# A nanobody against a helix and strand of a Paenibacillus protein

A tryptophan projected from a helix of the target, a beta-ketoacyl synthase N-terminal domain-containing protein from Paenibacillus. Beside it lay several leucines, a histidine and a strand with backbone groups available for pairing. All structures and binding effects described here were computed, and none was measured in an experiment.

Target sequence: MKTELTFNVLYSGTRSGGENQSLVDIAIAQMEANRQWLTDLDVLVLCHHANTSHAERNCAKIRRALDLLDTLPLTLGHSGSQAFSHALSLLEWLMSGGEYRRAVCILADEEFGQNGLPLPVQENPLSIIEIMPL

Starting nanobody: DVQLVESGGGLVQPGGSLRLSCAASGDTSRIFFMGWYRQAPGKQRELVATIKRNGDSKYADSVKGRFTISRDNAKNTVYLQMNSLRPEDTAVYYCNAFVWITPYSIDVYWGQGTLVTVSS

The predicted pose of the binder on its target:
């Protein structure tokens, strides 16, 4: 079965090293300000470099803060610079059955830039990406 | 933890064949799919093929009809049979595995890679 995905970047930004707000808290604030992004959201994927327990608590925090009761929360770890590629592979697998039609992926890369190199302490990129089957 | 070890790379002439192996060890019971990627010199790493635990597989268009991914669940090993090899298939081939850590958490593990060189 062949499943092709499309994606749309909803948010792309960088947390300043002088800010105390976590990337997860920034993601929540962005999604709260743009609640249209949450319509019919089947899956939430948090891509992370933290340990699994910490990532799960943050994913649950996002789901509770945004009242996403019918959304499957997933964390995806150990991906490094390949985080988005792995998220696409995972979602291609999940969406091939037709049950899941819309996902949001949060790339909360605290130590990596878009090119896969470590970022300075002052720059922590955050991306929020909508992913759907074609 | 899961460890992946690739083997089977080498030098082969155009039109030839190679079979790559990826042996998984450790806590392999929660692997739900595995894949092969490759990285040619000066290029980005790209997906070659994936295979689910049940045997369902997908291929990049560039390798369809020439490469076959398969698995032996008893040995926790995934294979990539590469036929009709071309110079553009020259790359380091990497195996990965997607592993359920909890019902909500997935980690991805990589092997160290095996070099395939296709040249006369």
């Amino acid at each position: 079965m062949k499943t092709e995905l499309t994606f749309n970047v909803l948010y792309s930004g960088t947390r300043s090293g002088g800010e105390n707000q976590s990337l997860v808290d920034i993601a929540i604030a962005q999604m709260e300000a743009n609640r249209q992004w949450l319509t019919d959201l089947d899956v939430l994927v948090l891509c992370h470099h933290a340990n699994t327990s910490h990532a799960e608590r943050n994913c649950a925090k996002i789901r509770r803060a945004l009242d996403l009761l019918d959304t499957l929360p997933l964390t995806l770890g150990h991906s490094g610079s390949q985080a988005f590629s792995h998220a696409l592979s995972l979602l291609e697998w999940l969406m091939s059955g037709g049950e899941y039609r819309r996902a949001v992926c949060i790339l909360a890369d605290e130590e990596f830039g878009q090119n896969g190199l470590p970022l300075p302490v002052q720059e922590n990129p955050l991306s929020i990406i909508e992913i759907m089957p074609l | 933890d899961v460890q992946l070890v690739e083997s089977g790379g080498g030098l082969v002439q155009p039109g030839g064949s190679l079979r790559l192996s990826c042996a998984a060890s450790g806590d392999t019971s929660r692997i739900f799919f595995m894949g092969w990627y490759r990285q040619a010199p000066g290029k980005q790493r790209e997906l070659v093929a994936t295979i689910k635990r049940n045997g369902d597989s997908k291929y990049a268009d560039s390798v369809k009809g020439r490469f076959t991914i398969s698995r032996d669940n008893a040995k926790n090993t995934v294979y990539l049979q590469m036929n009709s090899l071309r110079p553009e298939d020259t790359a380091v081939y990497y195996c990965n595995a997607f592993v359920w850590i909890t019902p909500y958490s997935i980690d991805v593990y990589w092997g160290q890679g095996t070099l395939v060189t296709v040249s006369s």

Numbering ran sequentially along each chain, without an antibody scheme. At the start, the binder's CDR1 and CDR2 gathered around that tryptophan, target Trp93, while CDR3 paired with the target strand at Thr75 and Gly77 and reached target His86. Each round mutated the running best and was compared with it.

## The helix face and the neighboring strand

Round 1 combined K52H and F98N, and computed binding went down. Binder Lys52 in CDR2 had rested against target Trp93, and Phe98 in CDR3 against target Leu76 and His86. The variant had no reliable pose. A small amide probably covered that surface less well than a phenyl ring, but neither mutation could be blamed alone.

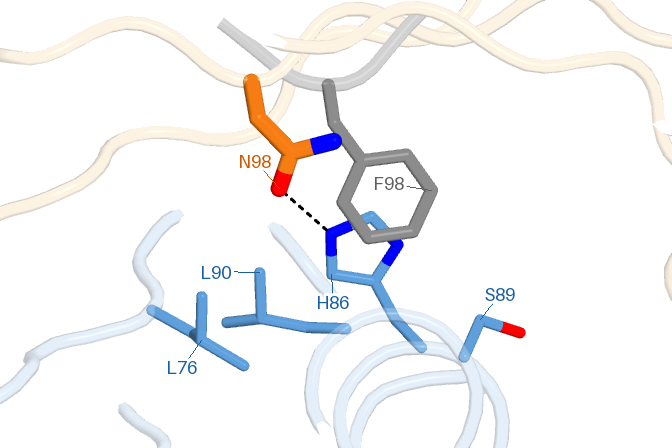
F98N near target Leu76, His86, Ser89 and Leu90, with the old side chain gray, the new one orange and target residues blue. In every panel, a dashed line is a polar contact in that particular model; the description keeps to bonds found in a majority of the models.

In round 2, F33Y with I106Y ranked lower. Binder Phe33 in CDR1 had covered target Ser89, Leu90 and Trp93. Ile106 in CDR3 had made backbone hydrogen bonds to target Thr75 and Gly77 while its side chain met Leu76 and Leu90. The new complex was uncertain, though added bulk and hydroxyls may have suited this greasy patch poorly.

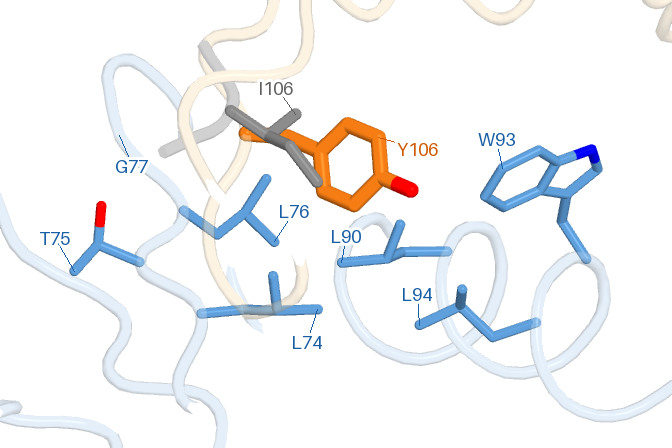
I106Y laid onto the earlier pose, beside target Leu74 to Gly77, Leu90, Trp93 and Leu94.

S105M and Y109W, both in CDR3, made the round 3 variant less likely to bind, by the model. Binder Ser105 had hydrogen-bonded to target Glu56 and Thr75, whereas Tyr109 only grazed target His78. Methionine lacks the hydroxyl for those bonds, a plausible cause, although two mutations and an unsettled pose left the matter open.

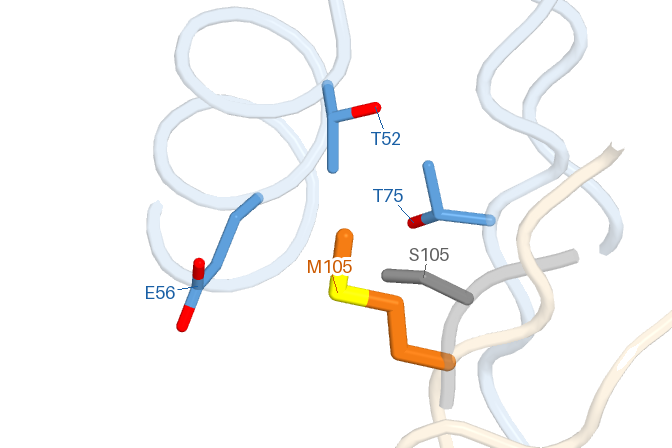
S105M with target Thr52, Glu56 and Thr75.

## Along the helix, from His86 to Trp93

Round 4 tried N96R, which was expected to be a weaker binder. Asn96, at the base of the binder's CDR3, had made only glancing contact with target His86. The arginine variant could not be placed with confidence; its long, charged side chain may have been hard to accommodate there.

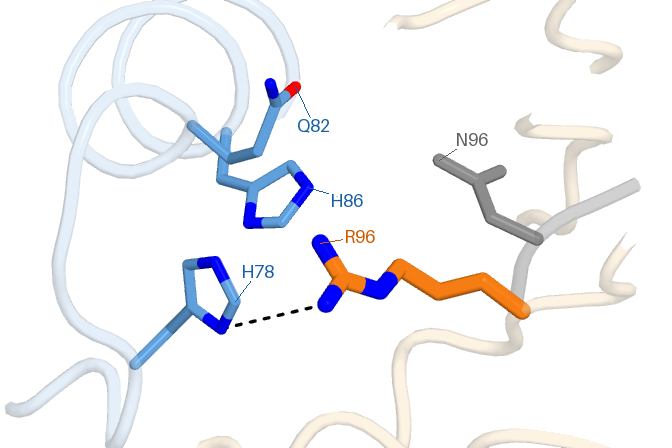
N96R with target His78, Gln82 and His86.

With F33H in round 5, computed binding fell. No dependable pose emerged to replace the packing of binder Phe33 on target Ser89, Leu90 and Trp93. Histidine is also a flat ring, but smaller and more polar, so this single mutation suggested that the patch favored a hydrophobic surface.

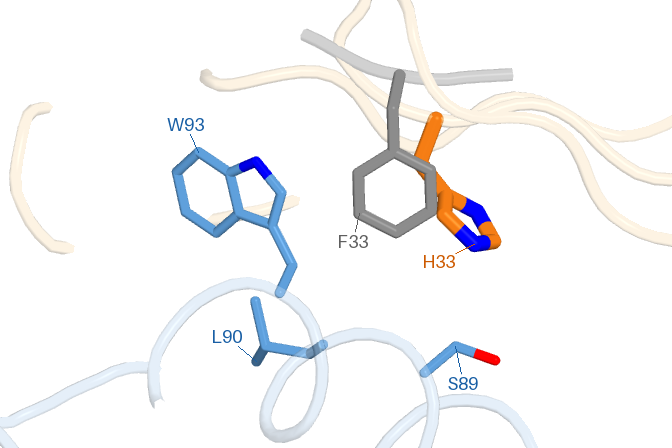
F33H beside target Ser89, Leu90 and Trp93.

Round 6 introduced F98H and ranked lower. Binder Phe98 had spanned target Leu76 and His86, while the histidine's contacts could not be assigned. A five-membered ring perhaps filled too little of that space.

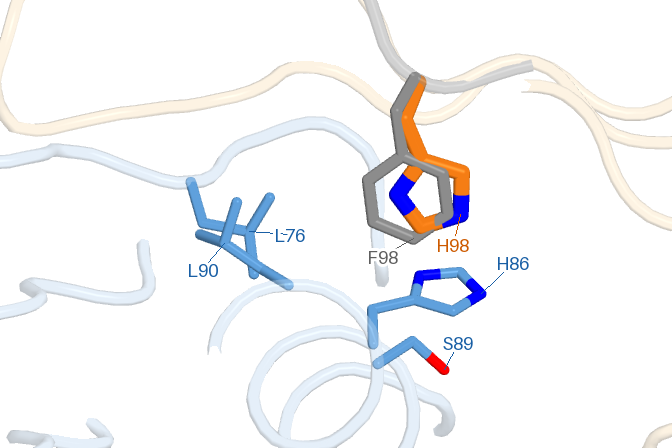
F98H overlaid on the earlier pose, with target Leu76, His86, Ser89 and Leu90.

N96Q, in round 7, left computed binding about level. The longer amide turned a marginal contact with target His86 into a hydrogen bond, and binder Phe98 gained contact with target Leu90. A polar group gives up bonds to water when it binds, which may have offset the gain. The starting design remained the running best.

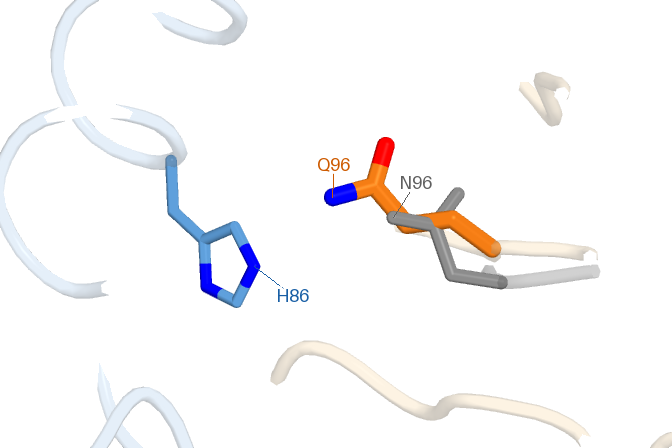
N96Q next to target His86.

## CDR2 and Trp93

Round 8 paired K52L with D56E, and computed binding went up. Binder Leu52 lay against target Trp93, as the lysine had, while neither aspartate nor glutamate at binder position 56 held a steady target contact. Leucine plausibly offered the indole a nonpolar surface without a nearby charge, but the two effects were not separated. Both mutations were carried forward.

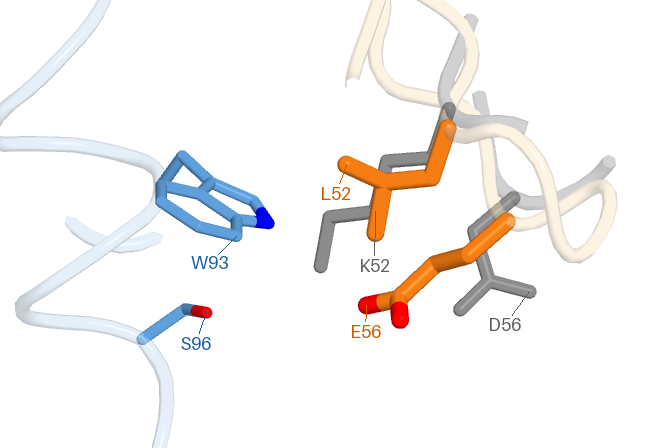
K52L and D56E with target Trp93 and Ser96.

## CDR1 and CDR3 across the site

F33S with N96L ranked far lower in round 9. Serine removed the binder ring that had covered target Ser89, Leu90 and Trp93, and leucine replaced the amide near target His86. No trustworthy pose remained. Losing the ring was a likely cause, given round 5, though N96L could have contributed.

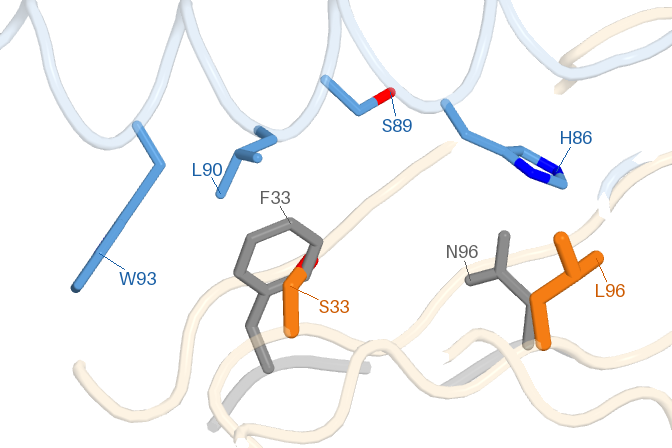
F33S and N96L with target His86, Ser89, Leu90 and Trp93.

The round 10 variant, F32Y with Y104K, was expected to be a much weaker binder. Binder Phe32 had contacted target Leu90 and Trp93. Binder Tyr104 had lain across target Leu72 and Pro73, its backbone bonded to Thr75. The new arrangement was unresolved. Aromatic rings often stack well on proline, and lysine may have been a poor substitute, but this pair alone could not establish that.

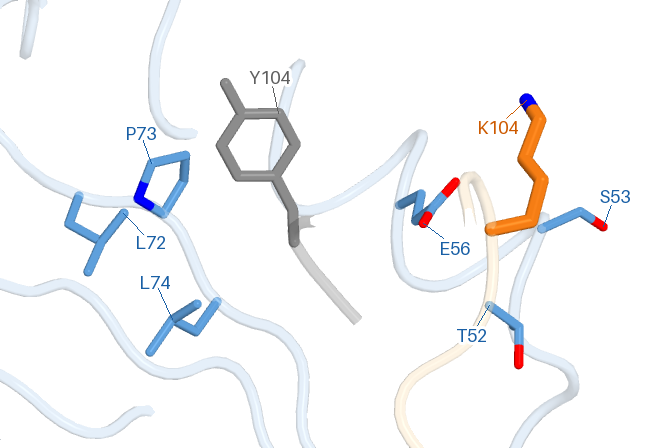
Y104K laid onto the earlier pose, near target Glu56, Leu72, Pro73 and Leu74.

## CDR3 between His86 and the strand

Round 11 made the single mutation F98Y, and computed binding rose sharply. Binder Tyr98 still packed against target His86 and now hydrogen-bonded to it, although the contact with Leu76 was gone. The surroundings of target Trp93 changed too: binder Thr50 gained a hydrogen bond to it, binder Glu56 and Lys58 settled against it, and binder Trp100 lost touch with it. The hydroxyl seemed to add a polar anchor while preserving the ring's shape, and the rearrangement may also have helped. This variant became the running best.

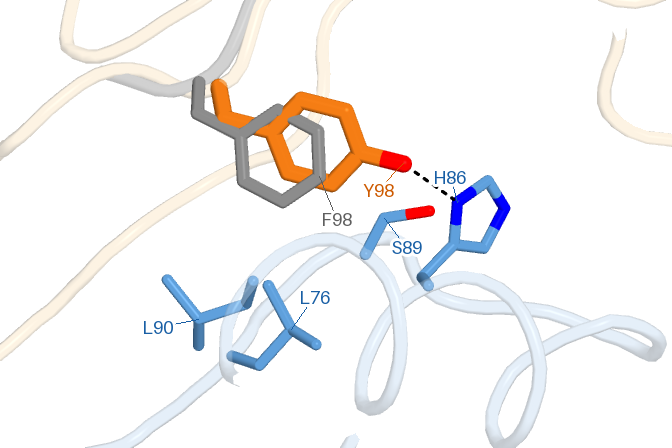
F98Y among target Leu76, His86, Ser89 and Leu90.

I106L ranked higher in round 12. Binder Leu106 kept the backbone bonds to target Thr75 and Gly77 and the contact with Leu90, but no longer met Leu76. The contacts did not explain the gain; moving the side chain's branch away from the backbone may have eased the fit. The mutation was kept.

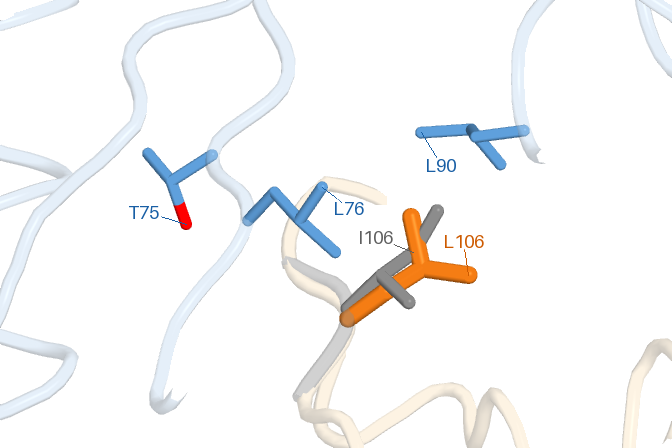
I106L with target Thr75, Leu76 and Leu90.

In round 13, Y98W made the design far less likely to bind, by the model. Binder Trp98 touched target Leu76 and His86 but lacked tyrosine's hydrogen bond. Together with the phenylalanine and histidine results, this suggested that a six-membered ring with a well-placed hydroxyl mattered more than size or polarity alone.

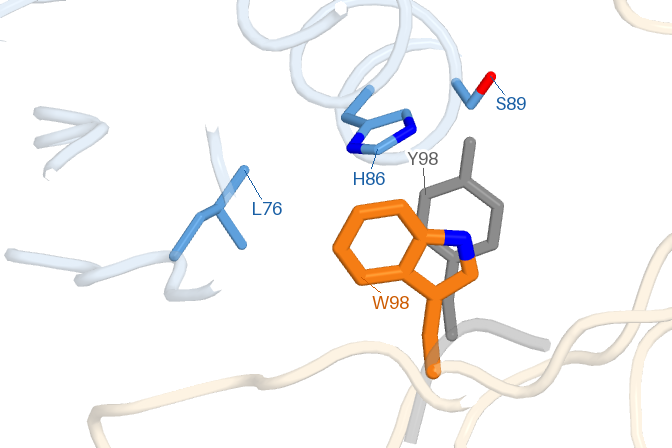
Y98W beside target Leu76, His86 and Ser89.

Round 14 tested D107F, and the ranking hardly moved. Binder Asp107 by then only brushed target Thr52 and Gly77, whereas phenylalanine lay against both, as well as Asn51 and His78. Binder Arg45 gained contact with target Gln82, binder Val108 with target Leu76, and binder Tyr37 switched its hydrogen bond from target Ser89 to Ser85. The extra contact brought no predicted benefit, so Asp107 stayed.

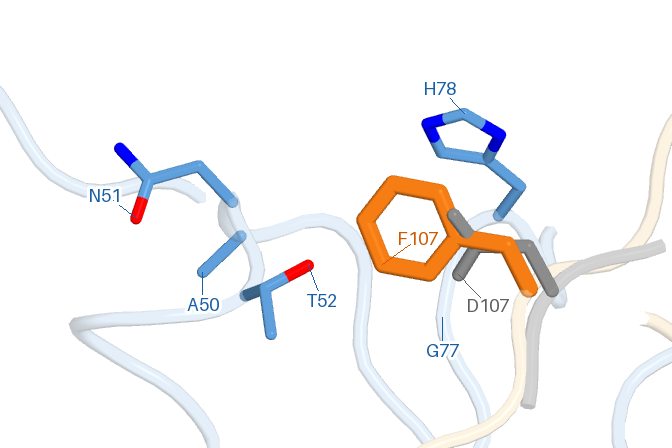
D107F with target Ala50, Asn51, Thr52, Gly77 and His78.

## The hydrophobic patch around Trp93

F33M and L52I together sent computed binding steeply down in round 15. Binder Met33 reached target Ser89 and Trp93 but missed Leu90, and binder Tyr37 lost its hydrogen bond to Ser89. Binder Ile52 still met Trp93, as leucine had. The lost contacts pointed toward position 33, where a flexible chain may not have replaced a flat ring, but a cost from isoleucine could not be excluded.

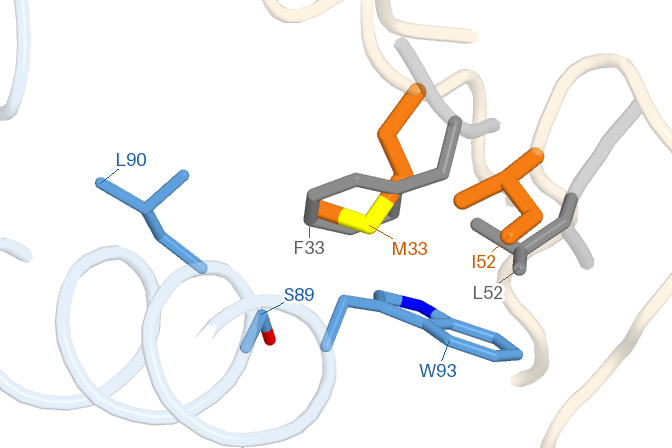
F33M and L52I with target Ser89, Leu90 and Trp93.

F32Y on its own ranked about the same in round 16. Binder Tyr32 retained target Leu90 and Trp93 but lost Leu94, which Phe32 touched in the running best. Phe32 was retained. This tolerance made Y104K the likelier cause of the drop in round 10, although the surrounding design had since changed.

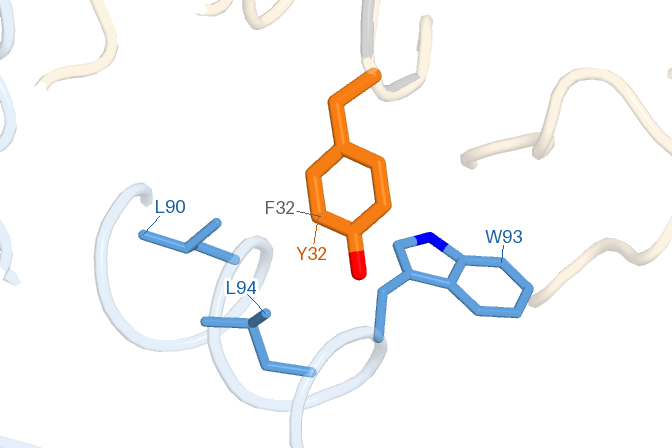
F32Y against target Leu90, Trp93 and Leu94.

## His86 and the edges of the site

With N96K, the round 17 design was expected to be a far weaker binder. Binder Asn96 had scarcely reached target His86, yet lysine left no credible pose. As with arginine, a long, positively charged side chain seemed unwelcome where neutral glutamine had been tolerated.

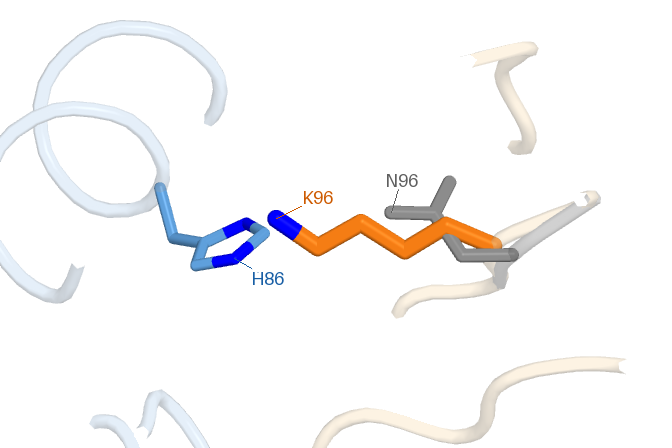
N96K superimposed on the earlier pose, near target His86.

Round 18 combined K58H and V108L and ranked far lower. Binder Lys58 had lain against target Met1, Glu92 and Trp93, whereas histidine only skimmed Lys2. Binder Leu108 met target Ser79, without valine's backbone bond to Gly77. The whole pose shifted: binder Phe32 left target Leu94, and Phe33 exchanged target Ser89 and Leu90 for His86. Binder Tyr37 reached target Gln82, and Tyr98 bonded to the backbone of target Gly77. These new contacts apparently did not make up for the old ones, and either mutation could have caused the shift.

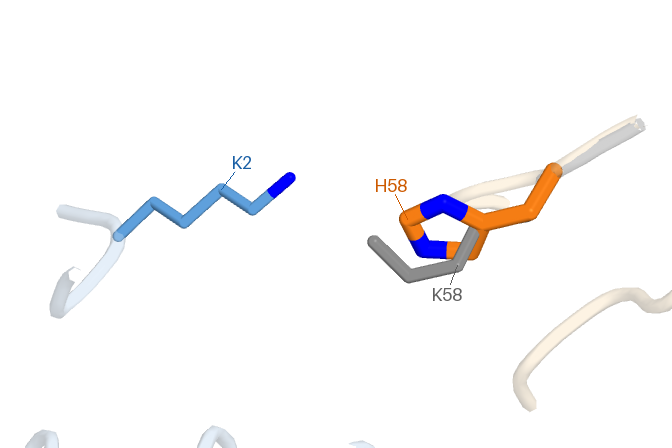
K58H near target Lys2, with the old binder laid onto the new pose.

## The whole interface

The best design was that of round 12, carrying K52L, D56E, F98Y and I106L. It ranked far higher than the start, and its interface was predicted with confidence.

Final nanobody: DVQLVESGGGLVQPGGSLRLSCAASGDTSRIFFMGWYRQAPGKQRELVATILRNGESKYADSVKGRFTISRDNAKNTVYLQMNSLRPEDTAVYYCNAYVWITPYSLDVYWGQGTLVTVSS

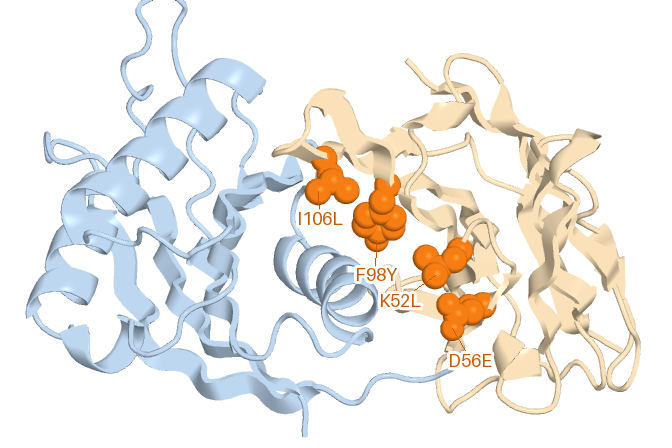
The final complex, with the target pale blue, the binder pale orange and side chains that differ from the start as orange spheres.

The predictions favored a largely hydrophobic cover for target Leu90 and Trp93: phenylalanine at binder position 33, phenylalanine or tyrosine at 32, and leucine at 52, whose benefit was seen only together with D56E. At target His86 they favored tyrosine at binder position 98, supplying both packing and a hydrogen bond, with a neutral amide at 96. Along the target strand they favored backbone pairing through binder Tyr104, Leu106 and Val108, with the hydroxyls of binder Thr102 and Ser105 bonding to target Glu56.

They argued against positive charge at binder position 96, histidine at 33, and histidine or tryptophan at 98. Less certainly, because the mutations came in pairs, they disfavored the other replacements of Phe33, tyrosine at 106, and the changes tried at Lys58, Tyr104, Ser105 and Val108. Added contacts at 96 or 107 were not enough to raise computed binding; the clearest gains came from small changes to side chains already seated on the target.